The site on this HTH cro/C1-type domain-containing protein posed a mixed chemical problem. Its helices and loops presented several arginines and a lysine alongside glutamates, small polar residues and exposed leucines, so a binder had to accommodate both kinds of charge while covering nonpolar surface.

Target sequence: MVLLRQLLGDVLRQLRLRQGRTLREVSAAARVSLGYLSEVERGQKEASSELLASICKALGVPLSHVLREVSDALALAELQHEPVMAGAPPEHERITSESIPATPEEITGEFRADMVAA

Starting antibody Fv: VH: EVQLVESGGGLVKPGGSLRLSCAASGFTLSSYIIHWVRQTPEKRLEWVATINPDGDEIYFPDSVKGRFTISRDNAKNSLYLQMNSLRAEDTAVYYCARITVYENIPGASATDVWGQGTTVTVSS VL: DIVMTQTPLSLSVTPGQPASISCKSSQRLLYGIGSVPVNWYLQKPGQSPQLLIYYVSNRASGVPDRFSGSGSGTDFTLKISRVEAEDVGVYYCMQDFGSDLTFGGGTKVEIK

Co-folded model of the target and the binder:
């Protein structure tokens, strides 16, 4: 069973690692403890909306970007646990269990983070 | 019961080396951030090392950077502090300590589980 | 480095009387949603440090309610409303602001 907090943690961790930043640097910038961020990244804690926004601000990415990556990861995991349904995208793609060519559901950009809070 | 036990302390000459061990019981060591903290003869407490759960982020203060290293053996549920080029000012009781994340304060954690300590004496 | 300055260096207290210990940080300490990462420890004779108070004012499990913490900004206080013989030891404040852990110099509490 795929847990949403595990996917969210993985996305946050990979974003941090791609930036070449340490757990200490990001936790300090997000103003959360080292232990808290470590547990969020490992899927052992689910971040509140306020703390998630602080972490995204520290990473320099919009929360919407993180949620889109989580949604894509979740969609892939759901395909691995269920048969592929008729009506897959018409694009002529390689067959792959690794590729999900489905058009992403657009979450409208109505999330306005007040990212001015320091 | 949750417990940490340090070992490996002793008397060593300046320039020498020691390897300290921290063994955990009642919890999985590699799921937590662990600190090493030392207490000088003057009773001052000083942070000396941190390791994260994955073991890929290890932090040291400038006073020991380049002389101390940290490693972990997950099969033994144990952590090691290798201390090289020891100086008289490294004389202390060395503790390992675990961070706990608190549910009642969002984003908060504290160092709450301490071992009993192991004594390192660096003396001619 | 965040310096934690702790006063007094020692207290000699008649049993049943209050005690107060001050800790000042060299800079403002603030986490996330206003949380302040200042903790208090007691080291009883012959023992390792034990957590009393975390994040300024939260008592650790099993800590009697005669212990209380307060403060904000740079100024933090531990109070013992009625000192008992078992409260003897050295008290340390500590900050855990993401980068390094730093401790106050300690306050020795004795019964007179």
């Amino acid at each position: 069973m795929v847990l949403l907090r595990q996917l969210l943690g993985d996305v946050l961790r990979q974003l941090r690692l791609r930036q070449g930043r340490t757990l200490r640097e990001v936790s300090a910038a997000a103003r959360v403890s080292l232990g808290y961020l470590s547990e969020v990244e490992r899927g052992q804690k689910e971040a509140s909306s306020e703390l998630l926004a602080s972490i995204c601000k520290a990473l320099g990415v919009p929360l919407s970007h993180v949620l889109r990556e989580v949604s894509d990861a979740l969609a892939l995991a759901e395909l691995q646990h269920e048969p592929v349904m008729a009506g897959a995208p018409p694009e002529h793609e390689r067959i792959t269990s690794e590729s999900i060519p489905a058009t992403p559901e657009e979450i409208t950009g109505e999330f306005r983070a007040d990212m001015v809070a320091a | 019961e949750v417990q940490l036990v340090e070992s490996g302390g002793g008397l060593v000459k300046p320039g020498g080396s020691l390897r300290l061990s921290c063994a955990a019981s009642g919890f999985t060591l590699s799921s937590y951030i662990i600190h090493w903290v030392r207490q000088t003869p003057e009773k001052r407490l000083e942070w000396v090392a941190t390791i994260n759960p994955d073991g890929d982020e290890i932090y040291f203060p400038d006073s020991v950077k380049g002389r101390f290293t940290i490693s972990r053996d997950n099969a033994k549920n144990s952590l090691y502090l290798q201390m090289n080029s020891l100086r008289a000012e490294d004389t202390a009781v060395y503790y390992c300590a675990r961070i706990t994340v608190y549910e009642n304060i969002p984003g908060a954690s504290a160092t709450d589980v301490w071992g009993q300590g192991t004594t390192v004496t660096v003396s001619s | 480095d965040i310096v934690m300055t702790q006063t007094p260096l020692s207290l000699s207290v008649t049993p049943g009387q209050p005690a107060s210990i001050s800790c000042k940080s060299s800079q403002r300490l603030l986490y996330g949603i206003g949380s302040v990462p200042v903790n208090w420890y007691l080291q009883k004779p012959g023992q390792s440090p034990q957590l009393l108070i975390y994040y300024v004012s939260n008592r650790a499990s099993g800590v009697p309610d005669r212990f209380s913490g307060s403060g904000s900004g740079t100024d933090f206080t531990l109070k013992i409303s009625r000192v008992e013989a078992e409260d003897v030891g050295v008290y340390y404040c500590m900050q855990d602001f993401g980068s390094d852990l730093t401790f106050g110099g300690g306050t020795k509490v004795e019964i007179k």

All structures and binding outcomes here were computed, and none was measured experimentally. Binder residues carry HC or LC for the heavy or light chain, and unlabelled residues belong to the target. Numbering is sequential along each chain.

In the starting model, acidic residues of CDR-H2 faced R13, R16 and R42, CDR-H3 lay across S33 through E39 and reached K45, and CDR-L1 met R31 and L51. Each trial was compared with the parent, meaning the best design up to that point.

## Trial 1: HC Y59D/V101H

There was reason to expect that HC Y59D/V101H made binding much weaker. In the parent, HC Y59 hydrogen-bonded to the R24 backbone and lay against R24 and L34, while HC V101 fitted among G35, Y36, E39 and K45. The variant could not be placed reliably, so its contacts were unknown. Losing the aromatic ring or crowding the valine's site could each have been responsible. Neither mutation was kept.

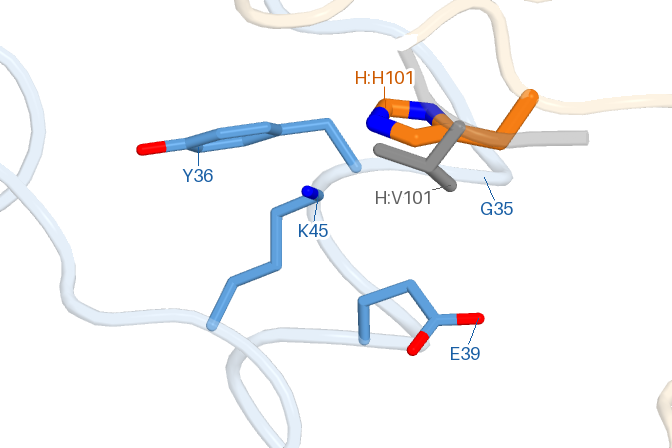
HC V101H near target G35, Y36, E39 and K45, with the old side chain gray, the new one orange and target residues blue. Here and below, any dashes link polar atoms that lie close in one sampled model; the text follows the consensus of the predictions, so the two can differ.

## Trial 2: HC V101W/G107V

The modelled interaction of the HC V101W/G107V variant lost a great deal of strength against the parent. HC G107 had made two hydrogen bonds to S33 through its backbone. Both mutations added bulk where CDR-H3 ran close to the target, which suggested crowding, but no dependable pose emerged to show it. The parent stayed.

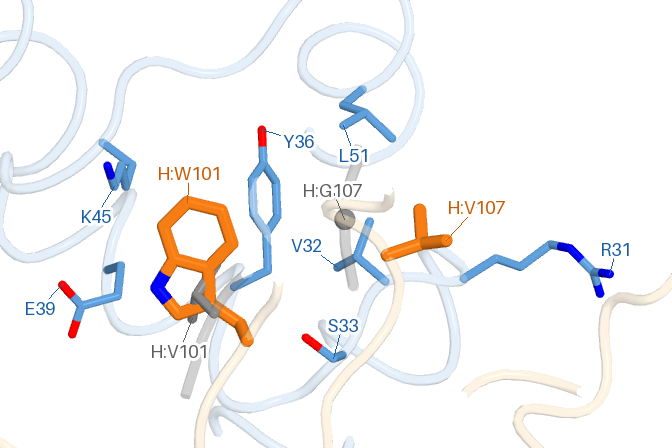
HC V101W/G107V with target S33, Y36, E39, K45 and their neighbours.

## Trial 3: LC G32A

The LC G32A change increased the binder's predicted affinity. The backbone hydrogen bond to R31 survived, and the new methyl group rested against that same arginine. The gain probably came from adding nonpolar contact without disturbing an existing polar one. This variant became the parent.

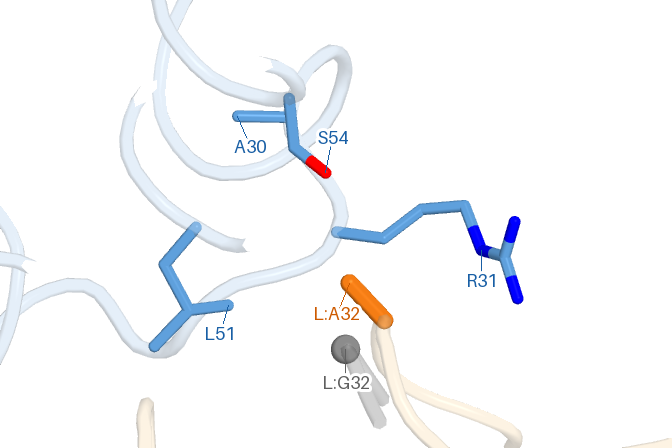
LC G32A near target A30, R31, L51 and S54, with the old binder laid onto the new pose.

## Trial 4: HC E103D and LC Y31D/I33D

With HC E103D and LC Y31D/I33D in place, the target was predicted to be engaged less well than by the parent. HC D103 kept the salt bridge to K45. LC Y31 had covered R31, V32 and S33, whereas the aspartate only grazed R31. LC D33 still met L51 but lost E50, whose like charge may have repelled it.

The pose shifted, bringing LC F97 against R31 and breaking both the HC D54 salt bridge to R42 and the bond between the HC G107 and S33 backbones. No single mutation could be blamed, and all were dropped.

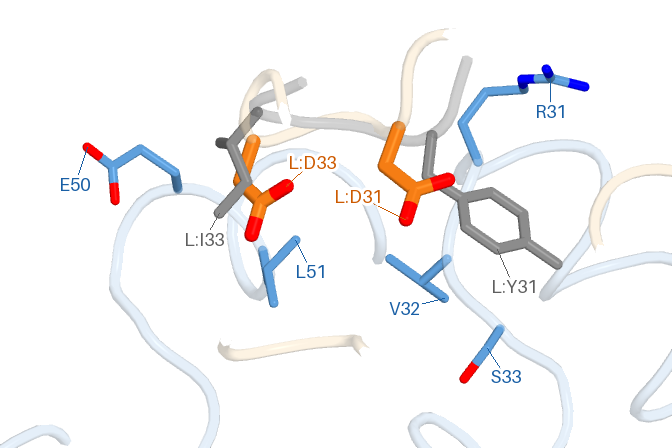
LC Y31D/I33D with target R31, V32, S33, E50 and L51.

## Trial 5: HC G107V and LC A32I

For HC G107V with LC A32I, the computed verdict was an impaired binder. HC V107 reached V32, Y36 and L51 but retained only one of glycine's hydrogen bonds to S33. LC I32 made the same contacts with R31 as alanine had. The pose moved, suggesting that the extra bulk was accommodated at a cost to the overall fit. The parent was retained.

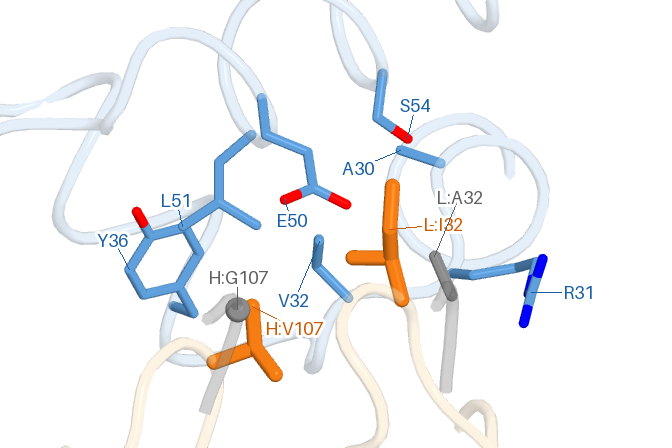
HC G107V and LC A32I among target R31, V32, Y36, L51 and nearby residues.

## Trial 6: HC S109D and LC I33Q

The sequence containing HC S109D and LC I33Q was predicted to bind more tightly. HC D109 preserved serine's hydrogen bonds to S33, added one to the G35 backbone and fitted against both residues. A carboxylate is a good acceptor for an exposed backbone NH. LC Q33 stayed against L51 and hydrogen-bonded to E50, which isoleucine's side chain could not do.

Either new bond could have helped offset the loss of the HC D54 salt bridge to R42. Both mutations were carried forward.

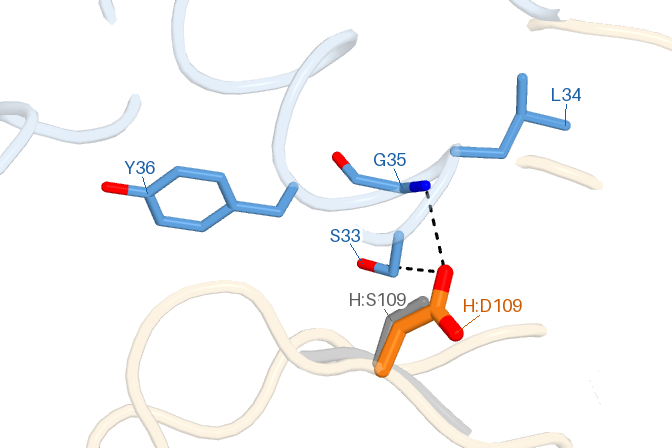
HC S109D beside target S33, L34, G35 and Y36.

## Trial 7: HC A108Y

HC A108Y was expected to weaken binding. Like alanine, the tyrosine only brushed S33 and Y36, so the ring gained nothing. Next door, HC D109 lost its close fit against G35, possibly because the larger residue disturbed the loop. Alanine was kept.

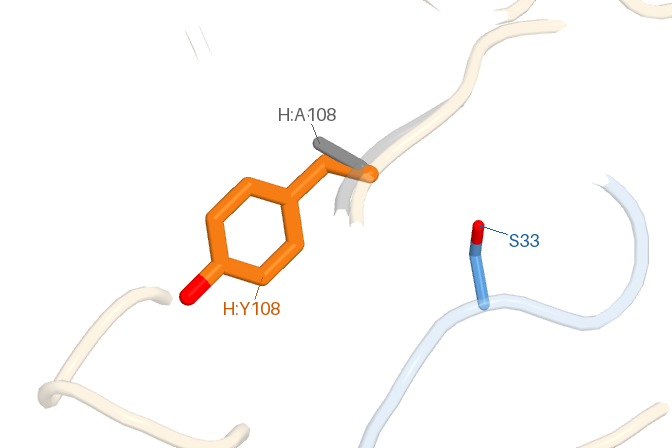
HC A108Y beside target S33.

## Trial 8: LC S99G

The modelled interaction of the LC S99G variant kept about the strength of the parent. Serine had rested on R24, while glycine made only glancing contact with R24 and L34. The serine side chain therefore seemed to contribute little. With no gain, the mutation was not adopted.

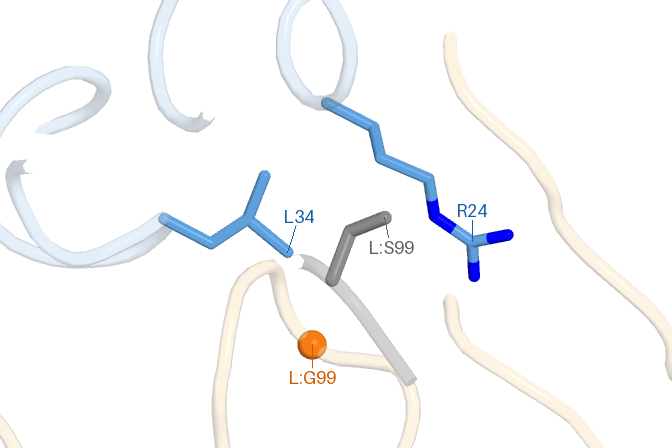
LC S99G near target R24 and L34.

## Trial 9: HC D54T/E57H and LC S99W

Together, HC D54T/E57H and LC S99W sharply decreased predicted affinity. In the parent, HC D54 paired with R13, and HC E57 paired with R16 while touching T22 and L23 and hydrogen-bonding to the L23 backbone. The mutations removed two negative charges facing this basic patch and put a large ring at a position bordering R24. Lost charge pairing was a plausible cause, but the variant gave no trustworthy pose to check. It was discarded.

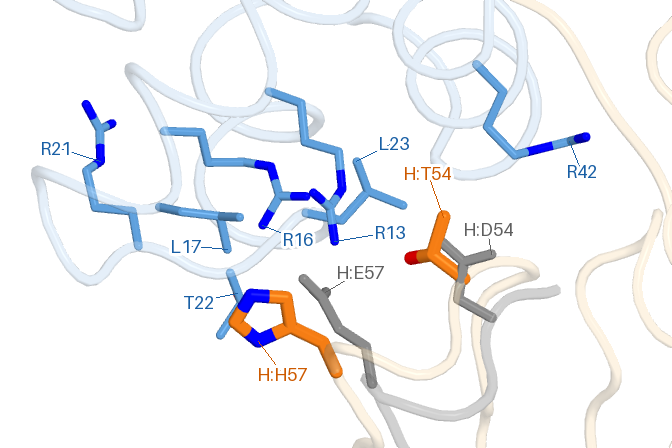
HC D54T/E57H with target R13, R16, T22, L23 and R42.

## Trial 10: HC Y59Q

With HC Y59Q in place, the model engaged the target less well than the parent did. Glutamine still touched R24 but lost the hydrogen bond to its backbone and the contact with L34. Tyrosine apparently served two purposes, covering a leucine with its ring while holding its hydroxyl at the backbone. It stayed in the design.

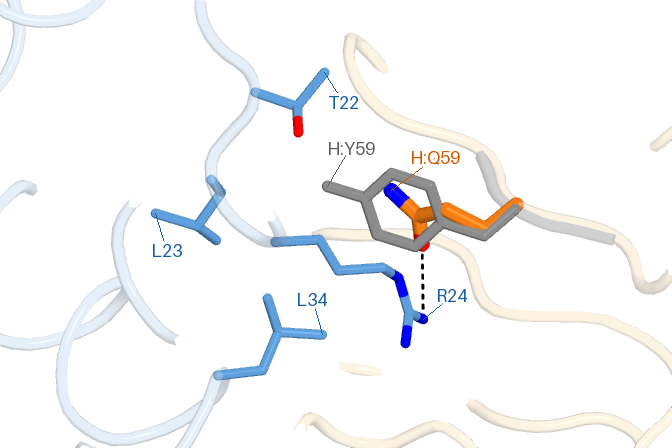
HC Y59Q with target T22, L23, R24 and L34.

## Trial 11: HC N52L/I99L and LC A32V

The computed verdict on HC N52L/I99L with LC A32V was an improved binder. Neither HC position had made steady contact before. Now HC L52 nestled against L23 and L34, while HC L99 only skimmed G35. LC V32 kept its interactions with R31 and extended to L51 and S54.

Better coverage of the target's leucines was the likely benefit, though the mutations were not tested separately. The gain came even as HC D54 lost its salt bridge to R13, HC E57 its packing against L23, and HC V101 its contact with K45. All three mutations entered the parent.

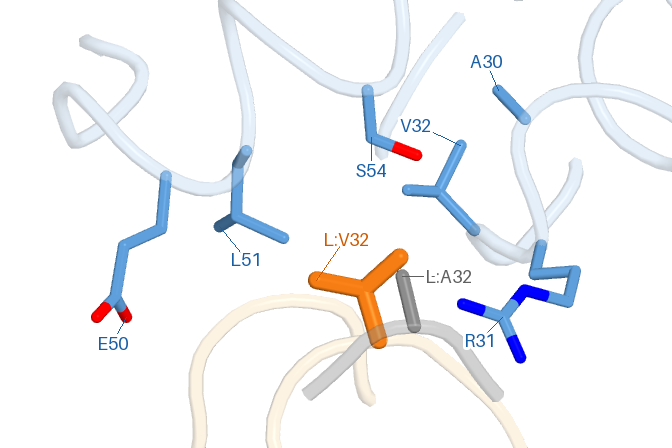
LC A32V among target R31, L51, S54 and their neighbours.

## Trial 12: LC Y31D/V36S/S99A

The sequence containing LC Y31D/V36S/S99A was predicted to bind about as tightly as the parent. LC D31 gave up most of tyrosine's contact with R31, V32 and S33, and LC V32 lost L51. LC position 36 had no steady contact in either form. LC A99 settled against R24 and hydrogen-bonded to it through the binder's backbone, where serine had by then made only faint contact. That may have balanced the losses, or LC Y31 may have mattered less than its footprint suggested. The parent was unchanged.

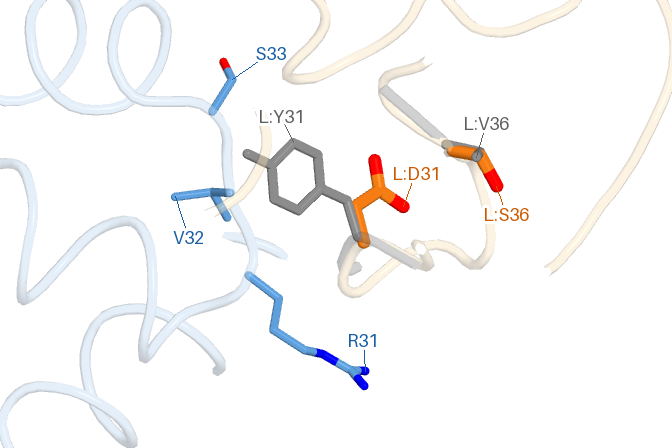
LC Y31D/V36S with target R31, V32 and S33.

## Trial 13: HC E57Y/Y59W

There was reason to expect that HC E57Y/Y59W made binding far weaker. HC Y57 touched T22 and R24 but lacked glutamate's salt bridge to R16 and hydrogen bond to the L23 backbone. HC W59 still covered R24 and L34 but lost T22 and the bond to the R24 backbone. Although HC V101 regained K45, surface contact seemed a poor substitute for these polar anchors. The pair was rejected.

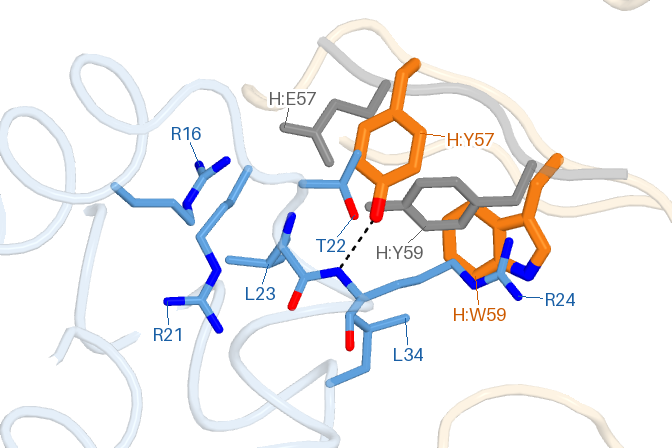
HC E57Y/Y59W with target R16, T22, L23, R24 and L34.

## Trial 14: HC Y59L and LC S99Y

The modelled interaction of the variant with HC Y59L and LC S99Y lost strength against the parent. HC L59 maintained contact with T22, R24 and L34 but had no hydroxyl for the R24 backbone. LC Y99 lay against R24 and E25 and made a backbone hydrogen bond to R24. Elsewhere, LC D96 gained a salt bridge to R24 and LC F97 met R31. A decline despite these additions pointed to the missing hydroxyl, although a cost from LC Y99 could not be excluded. Neither mutation was kept.

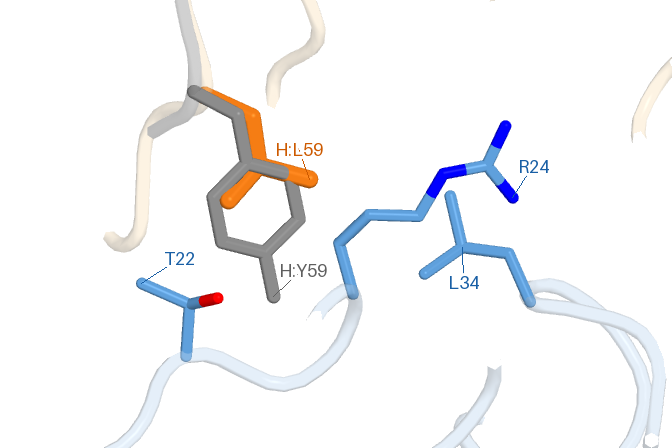
HC Y59L near target T22, R24 and L34, with the old binder laid onto the new pose.

## The resulting design

The best design came from trial 11 and carried HC N52L/I99L/S109D and LC G32V/I33Q relative to the start. It was predicted to bind far better than the starting Fv, with a confidently modelled interface.

Final sequence: VH: EVQLVESGGGLVKPGGSLRLSCAASGFTLSSYIIHWVRQTPEKRLEWVATILPDGDEIYFPDSVKGRFTISRDNAKNSLYLQMNSLRAEDTAVYYCARLTVYENIPGADATDVWGQGTTVTVSS VL: DIVMTQTPLSLSVTPGQPASISCKSSQRLLYVQGSVPVNWYLQKPGQSPQLLIYYVSNRASGVPDRFSGSGSGTDFTLKISRVEAEDVGVYYCMQDFGSDLTFGGGTKVEIK

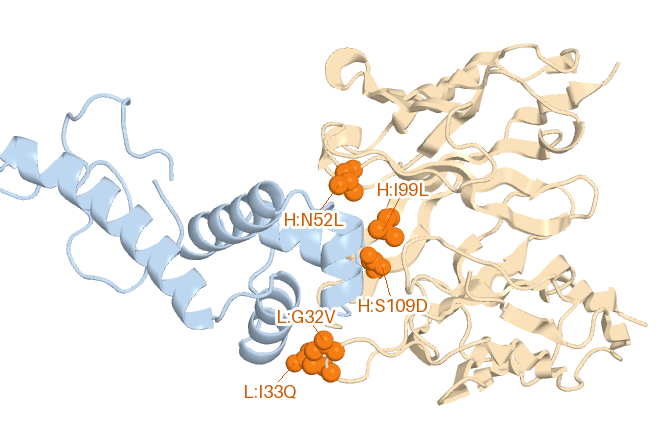
The whole final complex, with the target pale blue, the binder pale orange and side chains that differ from the start as orange spheres.

## What the target wanted

The predictions favored acidic side chains facing the basic residues: HC D56 at R13, HC E57 at R16 and HC E103 at K45. They also favored hydrogen bonds to the target's backbone, from HC E57 to L23, HC Y59 to R24, HC D109 to G35 and the main chain of LC 32 to R31. Every variant that replaced HC Y59 fared worse, though only glutamine was tested alone.

Around these anchors, the favored design used moderate nonpolar side chains, with leucine at HC 52 for L23 and L34 and valine at LC 32 for R31 and L51. Glutamine at LC 33 suited the mixed E50 and L51 surface. LC 99 tolerated small residues, and LC Y31 was replaceable in one combination.

The predictions argued against enlarging HC V101, HC G107 or HC A108, placing an acid at LC 33 beside E50, or trading the polar bonds of HC E57 and HC Y59 for bulk. Most of these warnings came from combined mutations and were less certain for any one position.